Design review of a minibinder against a bacterial cyclase

The target is a bacterial cyclase, and its sequence, which may cover only one domain of the protein, is: MPFVVRIEHSVPSFEKWKQAFDGDPADRKGSGVRRYQILRPQDDPNYVMIDLEFDTAGDAERFLRALERIWSGAGKAFMHNARARVAARVEAKEL

The starting design is a 90-residue minibinder: MSSEEFREFLREFYKIIEGLKSGSPEDRRRGARALRRLVERYSPDSNPFAYAVIMMRVFFEAERDPDILEVLKREGVDPEFIRELEEELS

This is the structural model for those sequences.
């Protein structure tokens, strides 16, 4: 069953944040992330919602712990008011 | 910092990371010296975004490979950067 780390935070500049994200500073590939999506609320374009998919809860939880250390430190520059949690994906379908 | 400058910074930075992850001790030392110069160029006060990218990626690499922290210290990476990295690893 896939597991998701769901991340939400404000950004000071979406363009710069996206460039940093695309450079993969958290090493998503080496951390076990299989796929991801980035969403922006239509009523708040300086906010991002990111789902990172993992094969195991253990990998998701390890990544979340590392992320929590970073955003309380250096990550504050581009992850404002960050929060995240691990979720199990119960269902995903194409209709 | 312009979008073009940030892209160039990322290209330079990720080559440094490749060197730090090398199985060759000489490549790792060369990467650490390059990181020293990069950290000196991008201070947290003047370039907080670039600094955060550097710290975040180095943290993830050092968490997996303790030899990375040791080579950065040996090659003289800024002591304040090292102190912050050690704090985040603990």
């Amino acid at each position: 069953m896939p597991f998701v780390v769901r991340i939400e935070h404000s950004v000071p500049s979406f363009e710069k944040w996206k460039q940093a994200f695309d450079g993969d500073p958290a090493d998503r590939k080496g951390s076990g992330v299989r796929r991801y999506q980035i969403l922006r609320p239509q009523d708040d374009p300086n906010y991002v919602m990111i789902d990172l998919e993992f094969d195991t809860a253990g990998d998701a939880e390890r990544f979340l712990r590392a992320l929590e250390r970073i955003w309380s430190g250096a990550g504050k520059a581009f992850m404002h008011n960050a929060r995240a949690r691990v979720a199990a994906r119960v269902e995903a379908k194409e209709l | 910092m312009s979008s073009e400058e940030f892209r160039e910074f990322l290209r330079e930075f990720y080559k440094i990371i490749e060197g730090l992850k090398s199985g060759s001790p000489e490549d790792r030392r060369r990467g650490a010296r390059a990181l020293r110069r990069l950290v000196e160029r991008y201070s947290p006060d003047s370039n907080p975004f670039a600094y955060a990218v550097i710290m975040m990626r180095v943290f993830f690499e050092a968490e997996r490979d303790p030899d990375i922290l040791e080579v950065l210290k040996r090659e003289g990476v800024d002591p304040e950067f090292i102190r912050e990295l050690e704090e985040e690893l603990s």

All structures and changes in binding described here are computational predictions, not experimental observations.

Trial 1 makes Tyr14→Asp in the binder's first helix, and the modelled interaction gets stronger. The tyrosine lay against the target's Gly23 and hydrogen-bonded to its backbone, whereas the aspartate has no lasting contact with the target. Meanwhile, the binder's Glu88 comes to rest on the target's Ile70. Removing the bulky ring may let the binder settle better, though the contacts do not establish this. Asp14 is carried forward.

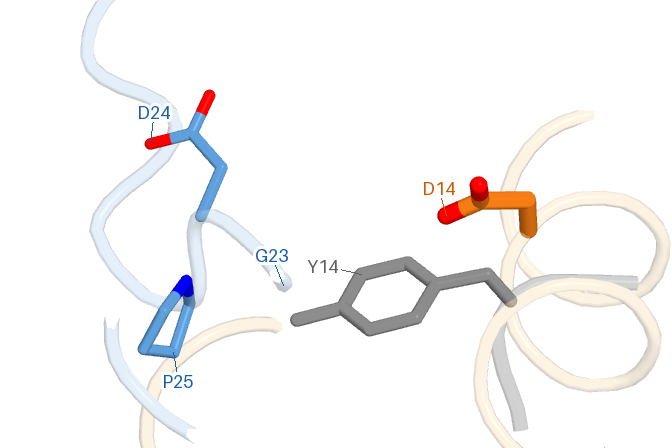
Tyr14→Asp beside the target's Gly23, Asp24 and Pro25, with the old side chain in gray, the new one in orange and target residues in blue. The close-ups each come from a single predicted structure, whose polar contacts are dashed; the text follows the consensus of the predictions, so the two can differ.

Trial 2 tries Lys21→Arg, also in the first helix, and the modelled interaction stays about the same. The lysine had no consistent partner on the target. The arginine forms a salt bridge with the target's Asp27, and the binder's Phe60 picks up the target's Ile70. An exposed ion pair may repay little more than the cost of displacing water and ordering a long side chain. The running best keeps Lys21.

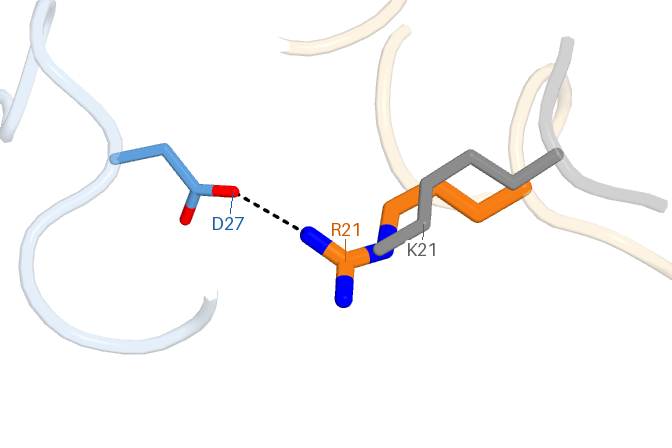
Lys21→Arg with the target's Asp27.

In trial 3, Met56→Ser in the binder's third helix makes the modelled interaction much weaker. The methionine sat among the target's Pro25, Ile70 and Phe78, and with serine the binder has no reliable predicted placement. A short, polar side chain probably leaves this hydrophobic patch unfilled. Met56 stays.

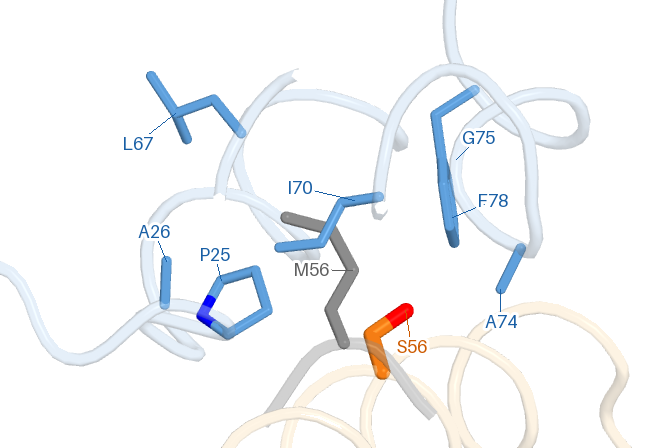
Met56→Ser among target residues including Pro25, Ile70 and Phe78.

Trial 4 introduces Phe49→Met in the third helix, giving a stronger modelled interaction. The phenylalanine touched the target's Pro12, Lys16 and Phe78. The methionine retains Lys16 and Phe78 but exchanges Pro12 for Ala20. Its flexible, nonpolar chain may follow this surface more comfortably than the phenylalanine did. Met49 joins Asp14 in the running best.

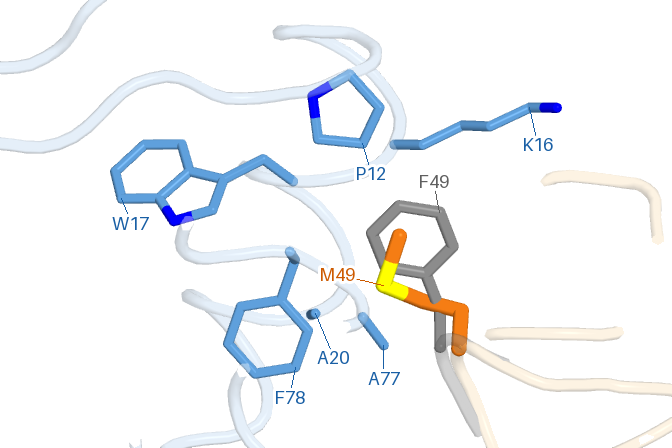
Phe49→Met near target residues including Pro12, Lys16, Ala20 and Phe78.

Trial 5 repeats Met56→Ser with Met49 in place, and the modelled interaction weakens sharply. In the running best, Met56 reaches the target's Ala74 and Gly75 as well as Pro25, Ile70 and Phe78. The serine variant again cannot be placed with confidence, which suggests that the gain at position 49 cannot make up for losing this anchor. The mutation is discarded.

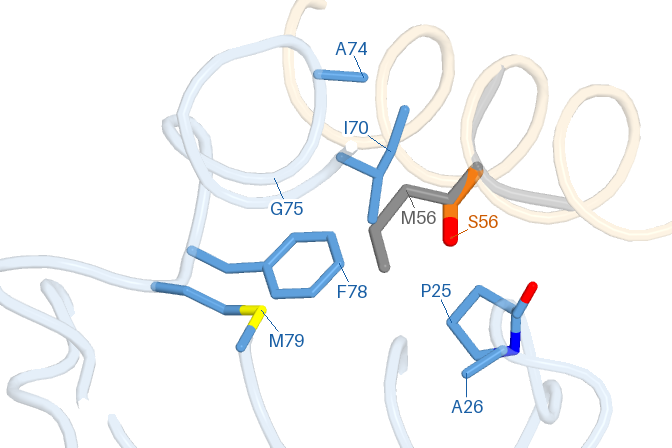
Met56→Ser, with the variant laid onto the earlier design's pose, near target residues including Pro25, Ile70, Ala74, Gly75 and Phe78.

With Phe60→Tyr in trial 6, the modelled interaction becomes far weaker. This third-helix phenylalanine nestled against the target's Ala26, Phe63 and Ala66. In the variant the binder shifts, and the tyrosine lies on the target's Ala77 instead. The binder's Ser3, Phe6 and Leu10 also let go of the target's Gln19, Ala20 and Gly23, respectively. The original site probably has neither room nor a polar partner for the added hydroxyl. Phe60 is retained.

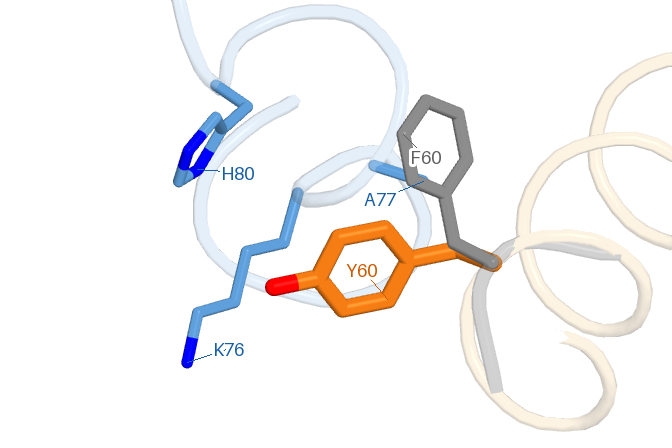
Phe60→Tyr, with the old binder laid onto the new pose, beside the target's Lys76, Ala77 and His80.

Trial 7 tests Arg57→Gln in the third helix, and the modelled interaction loses much of its strength. The arginine lay along the target's Pro25 and Asp27, forming a salt bridge with Asp27 and a backbone-to-backbone hydrogen bond with Pro25. The glutamine variant yields no trustworthy pose. Glutamine could in principle keep the backbone bond, so the missing charge and shorter reach are the likelier causes. The running best keeps Arg57.

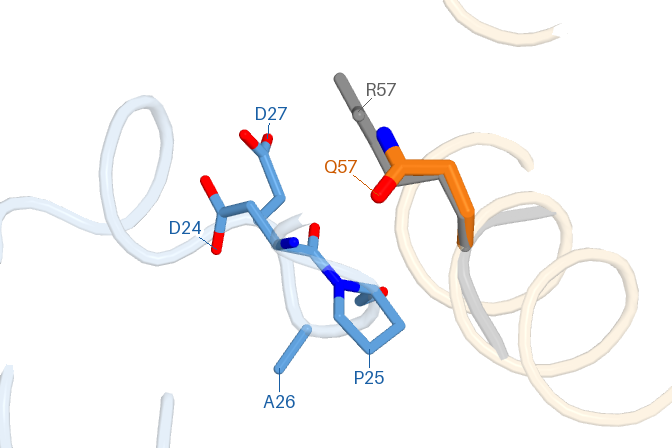
Arg57→Gln, with the variant laid onto the earlier design's pose, by the target's Asp24, Pro25, Ala26 and Asp27.

Trial 8 makes Glu88→Gly in the binder's fifth helix, leaving the modelled interaction much weaker. The glutamate leaned on the target's Ile70, while the glycine only grazes the target's Arg69. The binder's Glu84 gains a hydrogen bond to the backbone of the target's Ala74, but its Leu89 and Ser90 lose their backbone hydrogen bonds to Arg69, and its Arg57 loses the salt bridge with the target's Asp27. Glycine removes a packing surface and tends to loosen helices, so the binder's tail may fray. Glu88 stays.

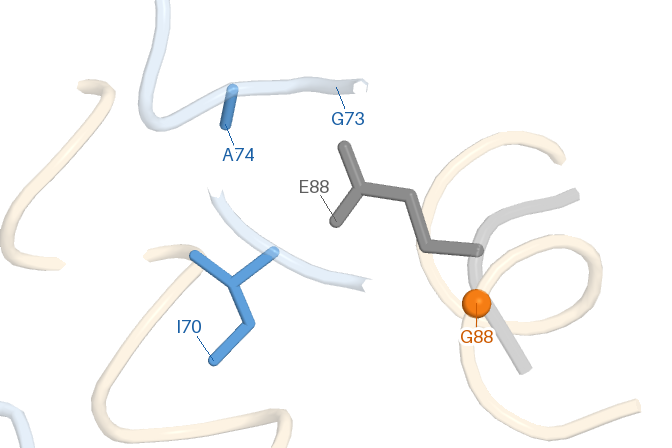
Glu88→Gly near the target's Ile70, Gly73 and Ala74.

In trial 9, Phe6→Leu in the first helix brings a large drop in the strength of the modelled interaction. The phenylalanine covered the target's Gln19 and Ala20, but leucine reaches only Gln19, and the binder's Val53 also comes away from Ala20. The broad ring may both cover the target's helix and support nearby binder side chains in a way that leucine cannot. The mutation is not kept.

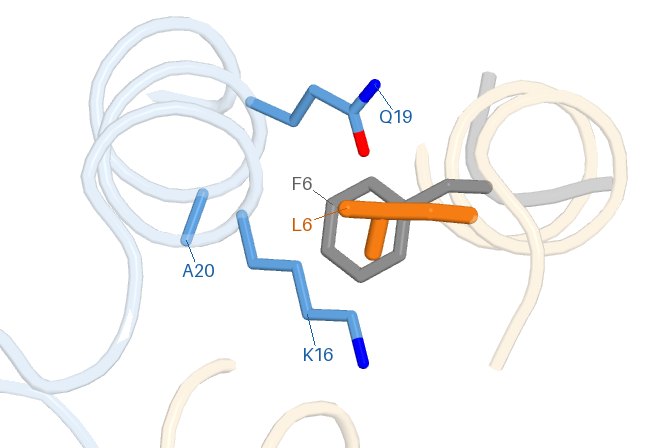
Phe6→Leu against the target's Lys16, Gln19 and Ala20.

Trial 10 changes Glu61→Asn in the third helix, and the modelled interaction strengthens. The glutamate placed a negative charge close to the target's Asp27, whereas the neutral asparagine hydrogen-bonds to it. The binder's Lys21 now forms a salt bridge with Asp27 too, and its Leu10 and Val53 meet the target's Asp22 and Gly23, respectively. In exchange, the binder gives up the Ser3 hydrogen bond to the target's Gln19, the Phe6 contact with Ala20 and the Glu63 salt bridge with Arg69. Replacing repulsion with a short, well-placed hydrogen-bond donor plausibly explains the gain. Asn61 enters the running best alongside Asp14 and Met49.

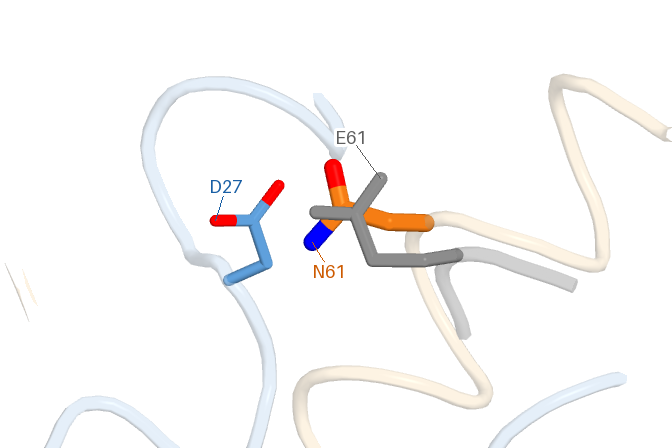
Glu61→Asn next to the target's Asp27.

Trial 11 follows with Asn61→Gln, and the modelled interaction is far weaker. Glutamine still hydrogen-bonds to the target's Asp27, but the binder's Lys21 loses its salt bridge there, and its Leu10 and Val53 leave the target's Asp22 and Gly23. The binder's Ser3 and Phe6 regain their former contacts. A neutral amide alone is therefore not enough. Glutamine is as long as the original glutamate, and the shorter asparagine may allow a closer fit to the target's loop. Asn61 is retained.

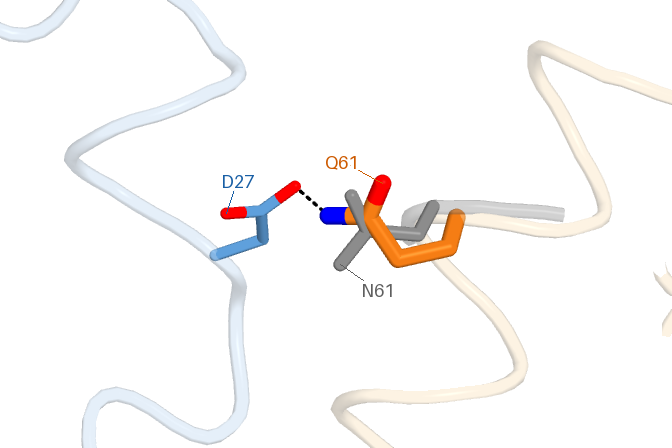
Asn61→Gln next to the target's Asp27.

Val53→Tyr, the third-helix mutation of trial 12, greatly weakens the modelled interaction. The valine fitted against the target's Ala20 and Gly23, while the tyrosine touches Ala20 and Pro25. The binder's Met1, Phe6 and Leu10 find new contacts on the target's Lys16, Ala20 and Gln19, respectively, but it loses those of Leu10 with Asp22, Lys21 with Asp27 and Met49 with Ala20. Alanine and glycine permit a close approach, and a large ring probably props the two surfaces apart. Val53 stays.

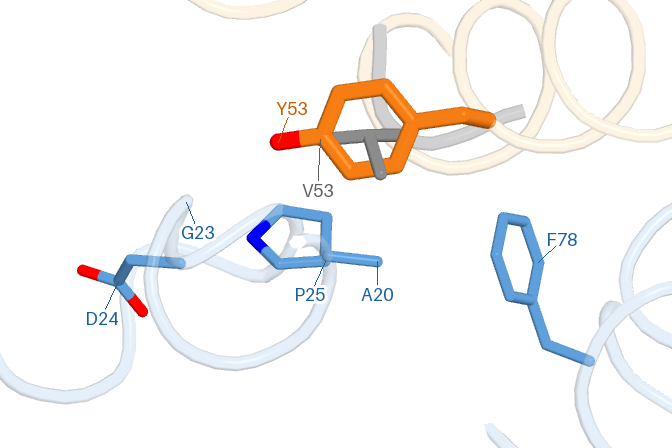
Val53→Tyr among the target's Ala20, Gly23, Asp24, Pro25 and Phe78.

Trial 13 makes Glu87→Asp in the fifth helix, with essentially no change in the modelled interaction. Neither side chain holds a contact with the target, and the charge is preserved, so the interface presumably feels little difference. The running best keeps Glu87.

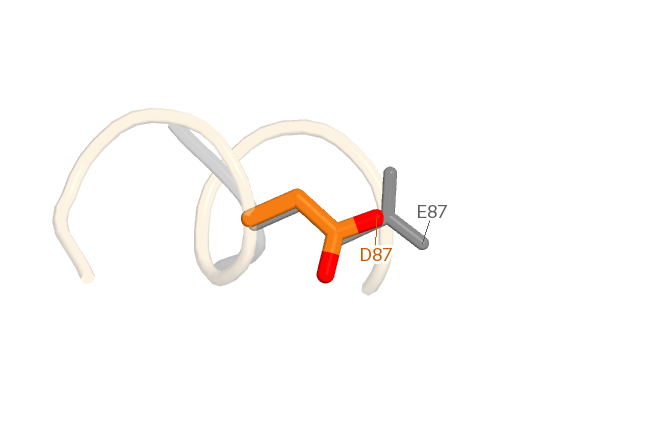
Glu87→Asp, with no target residue close enough to be drawn.

In trial 14, Arg64→Ala in the third helix makes the modelled interaction much weaker. The arginine formed a salt bridge with the target's Asp27, lay over Gly30, and hydrogen-bonded to the Gly30 backbone and to Ser31. Alanine keeps none of this. The binder's Glu63 regains its salt bridge with the target's Arg69, but its Leu10, Val53 and Met56 part from the target's Asp22, Gly23 and Ala74, respectively. Arginine's charge and multiple donors appear to fasten this edge of the interface. Arg64 stays.

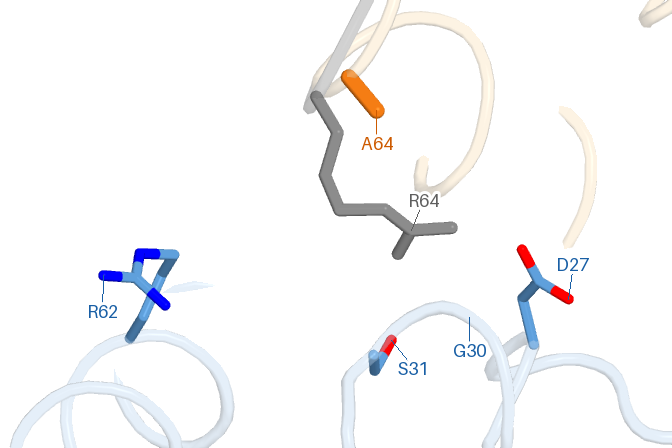
Arg64→Ala near the target's Asp27, Gly30, Ser31 and Arg62.

Trial 15 tries Met49→Tyr, and the modelled interaction holds about level. Both side chains touch the target's Phe78, but tyrosine trades Ala20 for Lys16. The binder's Ser3 and Phe6 recover their contacts with the target's Gln19 and Ala20. Since this ring is tolerated, the earlier gain over phenylalanine cannot simply mean that aromatic side chains fit poorly here, and the contacts leave the difference unexplained. Met49 remains in the running best.

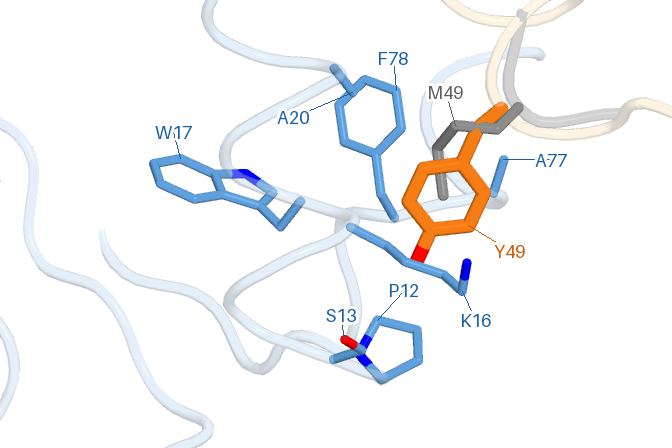
Met49→Tyr near target residues including Lys16, Ala20 and Phe78.

Trial 16 tests Met56→Ile, and the result is a far weaker modelled interaction. Isoleucine touches the same target residues as methionine: Pro25, Ile70, Ala74 and Phe78. Elsewhere, the binder's Met49 gains the target's Lys16, but its Leu10 loses Asp22, and its Arg57 loses both a salt bridge with Asp24 and its packing against Asp27. Hydrophobicity alone does not seem to suffice, and branching close to the backbone may disturb how the helix seats. Met56 is kept.

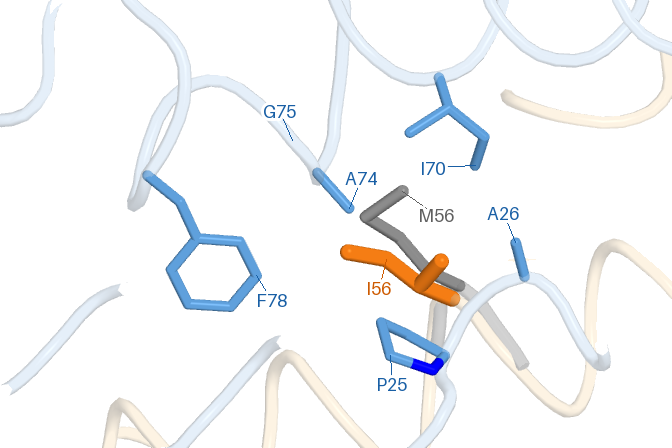
Met56→Ile among target residues including Pro25, Ile70, Ala74 and Phe78.

With Ala52→Leu in the third helix, trial 17 sees the modelled interaction weaken steeply. The alanine touched the target's Phe78, and leucine extends to Ala74 as well. However, the binder's Met55 and Met56 both lose Ala74, and Met56 also loses Phe78. New contacts from the binder's Ser3, Phe6 and Pro48 do not compensate. The larger side chain seems to crowd the methionines off their patch. Ala52 stays.

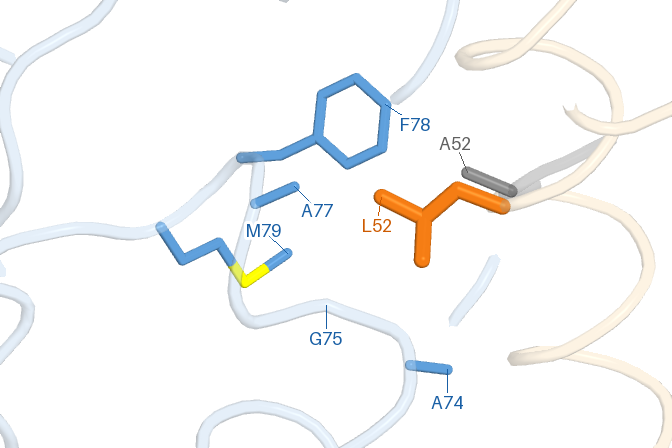
Ala52→Leu near target residues including Ala74, Gly75 and Phe78.

Trial 18 returns to Arg57→Gln, now with Asn61 present, and the modelled interaction gets weaker. Glutamine preserves the arginine's packing on the target's Asp24, Pro25 and Asp27 and its hydrogen bonds to the Asp24 and Pro25 backbones. It lacks the salt bridges with Asp24 and Asp27 and the hydrogen bond to the Gly23 backbone. The binder's Ser3 and Phe6 regain contacts, while its Leu10, Val53 and Glu63 lose theirs with the target's Asp22, Gly23 and Arg62, respectively. The penalty is milder than in trial 7, perhaps because Asn61 helps hold the loop, but the positive charge still appears valuable. Arg57 is retained.

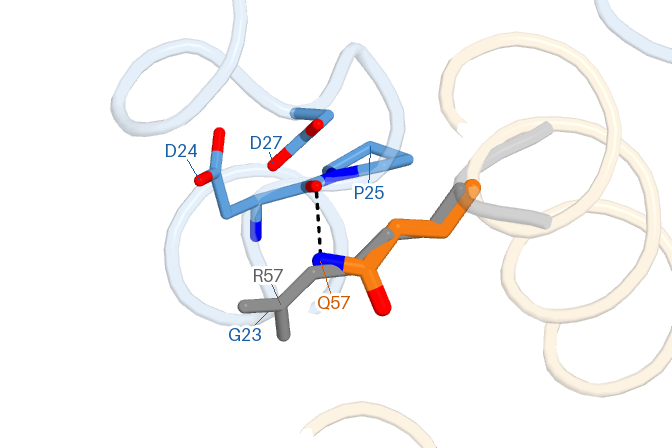
Arg57→Gln beside the target's Gly23, Asp24, Pro25 and Asp27.

The best design overall carries Tyr14→Asp + Phe49→Met + Glu61→Asn. Its modelled interaction is much stronger than that of the starting design, and its interface is predicted with confidence.

Its sequence is: MSSEEFREFLREFDKIIEGLKSGSPEDRRRGARALRRLVERYSPDSNPMAYAVIMMRVFFNAERDPDILEVLKREGVDPEFIRELEEELS

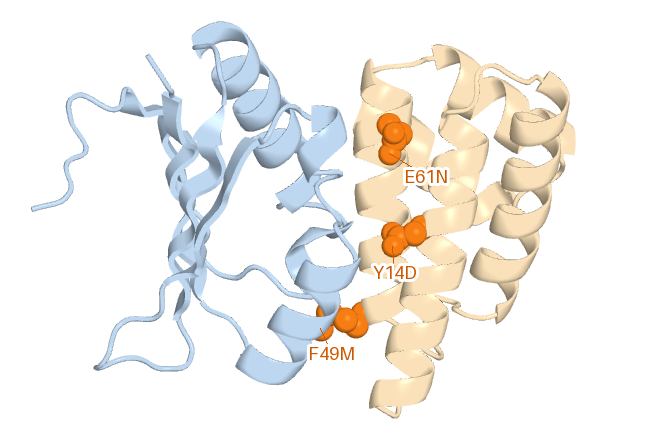
The whole final complex, with the target in pale blue, the binder in pale orange and the side chains that differ from the start as orange spheres.

Against this target, the predictions favor a binder whose third helix lays nonpolar side chains on a hydrophobic surface and positive ones on the adjoining acidic loop. On the hydrophobic side, they favor unbranched methionine at binder position 56, among the target's Pro25, Ile70, Ala74 and Phe78, and phenylalanine at 60, against Ala26, Phe63, Ala66, Leu67 and Ile70. The binder's Met55 and Phe59 extend this surface, though neither was varied. Binder positions 52 and 53 do best when small, and 49 accepts methionine or tyrosine.

At the target's loop containing Asp24 and Asp27, the predictions favor arginine at binder positions 57 and 64 and a short, neutral asparagine at 61. Toward the edges, they favor keeping the binder's Phe6 and Glu88, and prefer aspartate to tyrosine at 14. The changes to avoid are a longer or acidic side chain at 61, loss of either arginine, a polar or branched residue at 56, a hydroxyl on the ring at 60, bulk at 52 or 53, leucine at 6 and glycine at 88. An added contact is not enough to improve predicted binding, especially when it comes at the expense of the packing around it.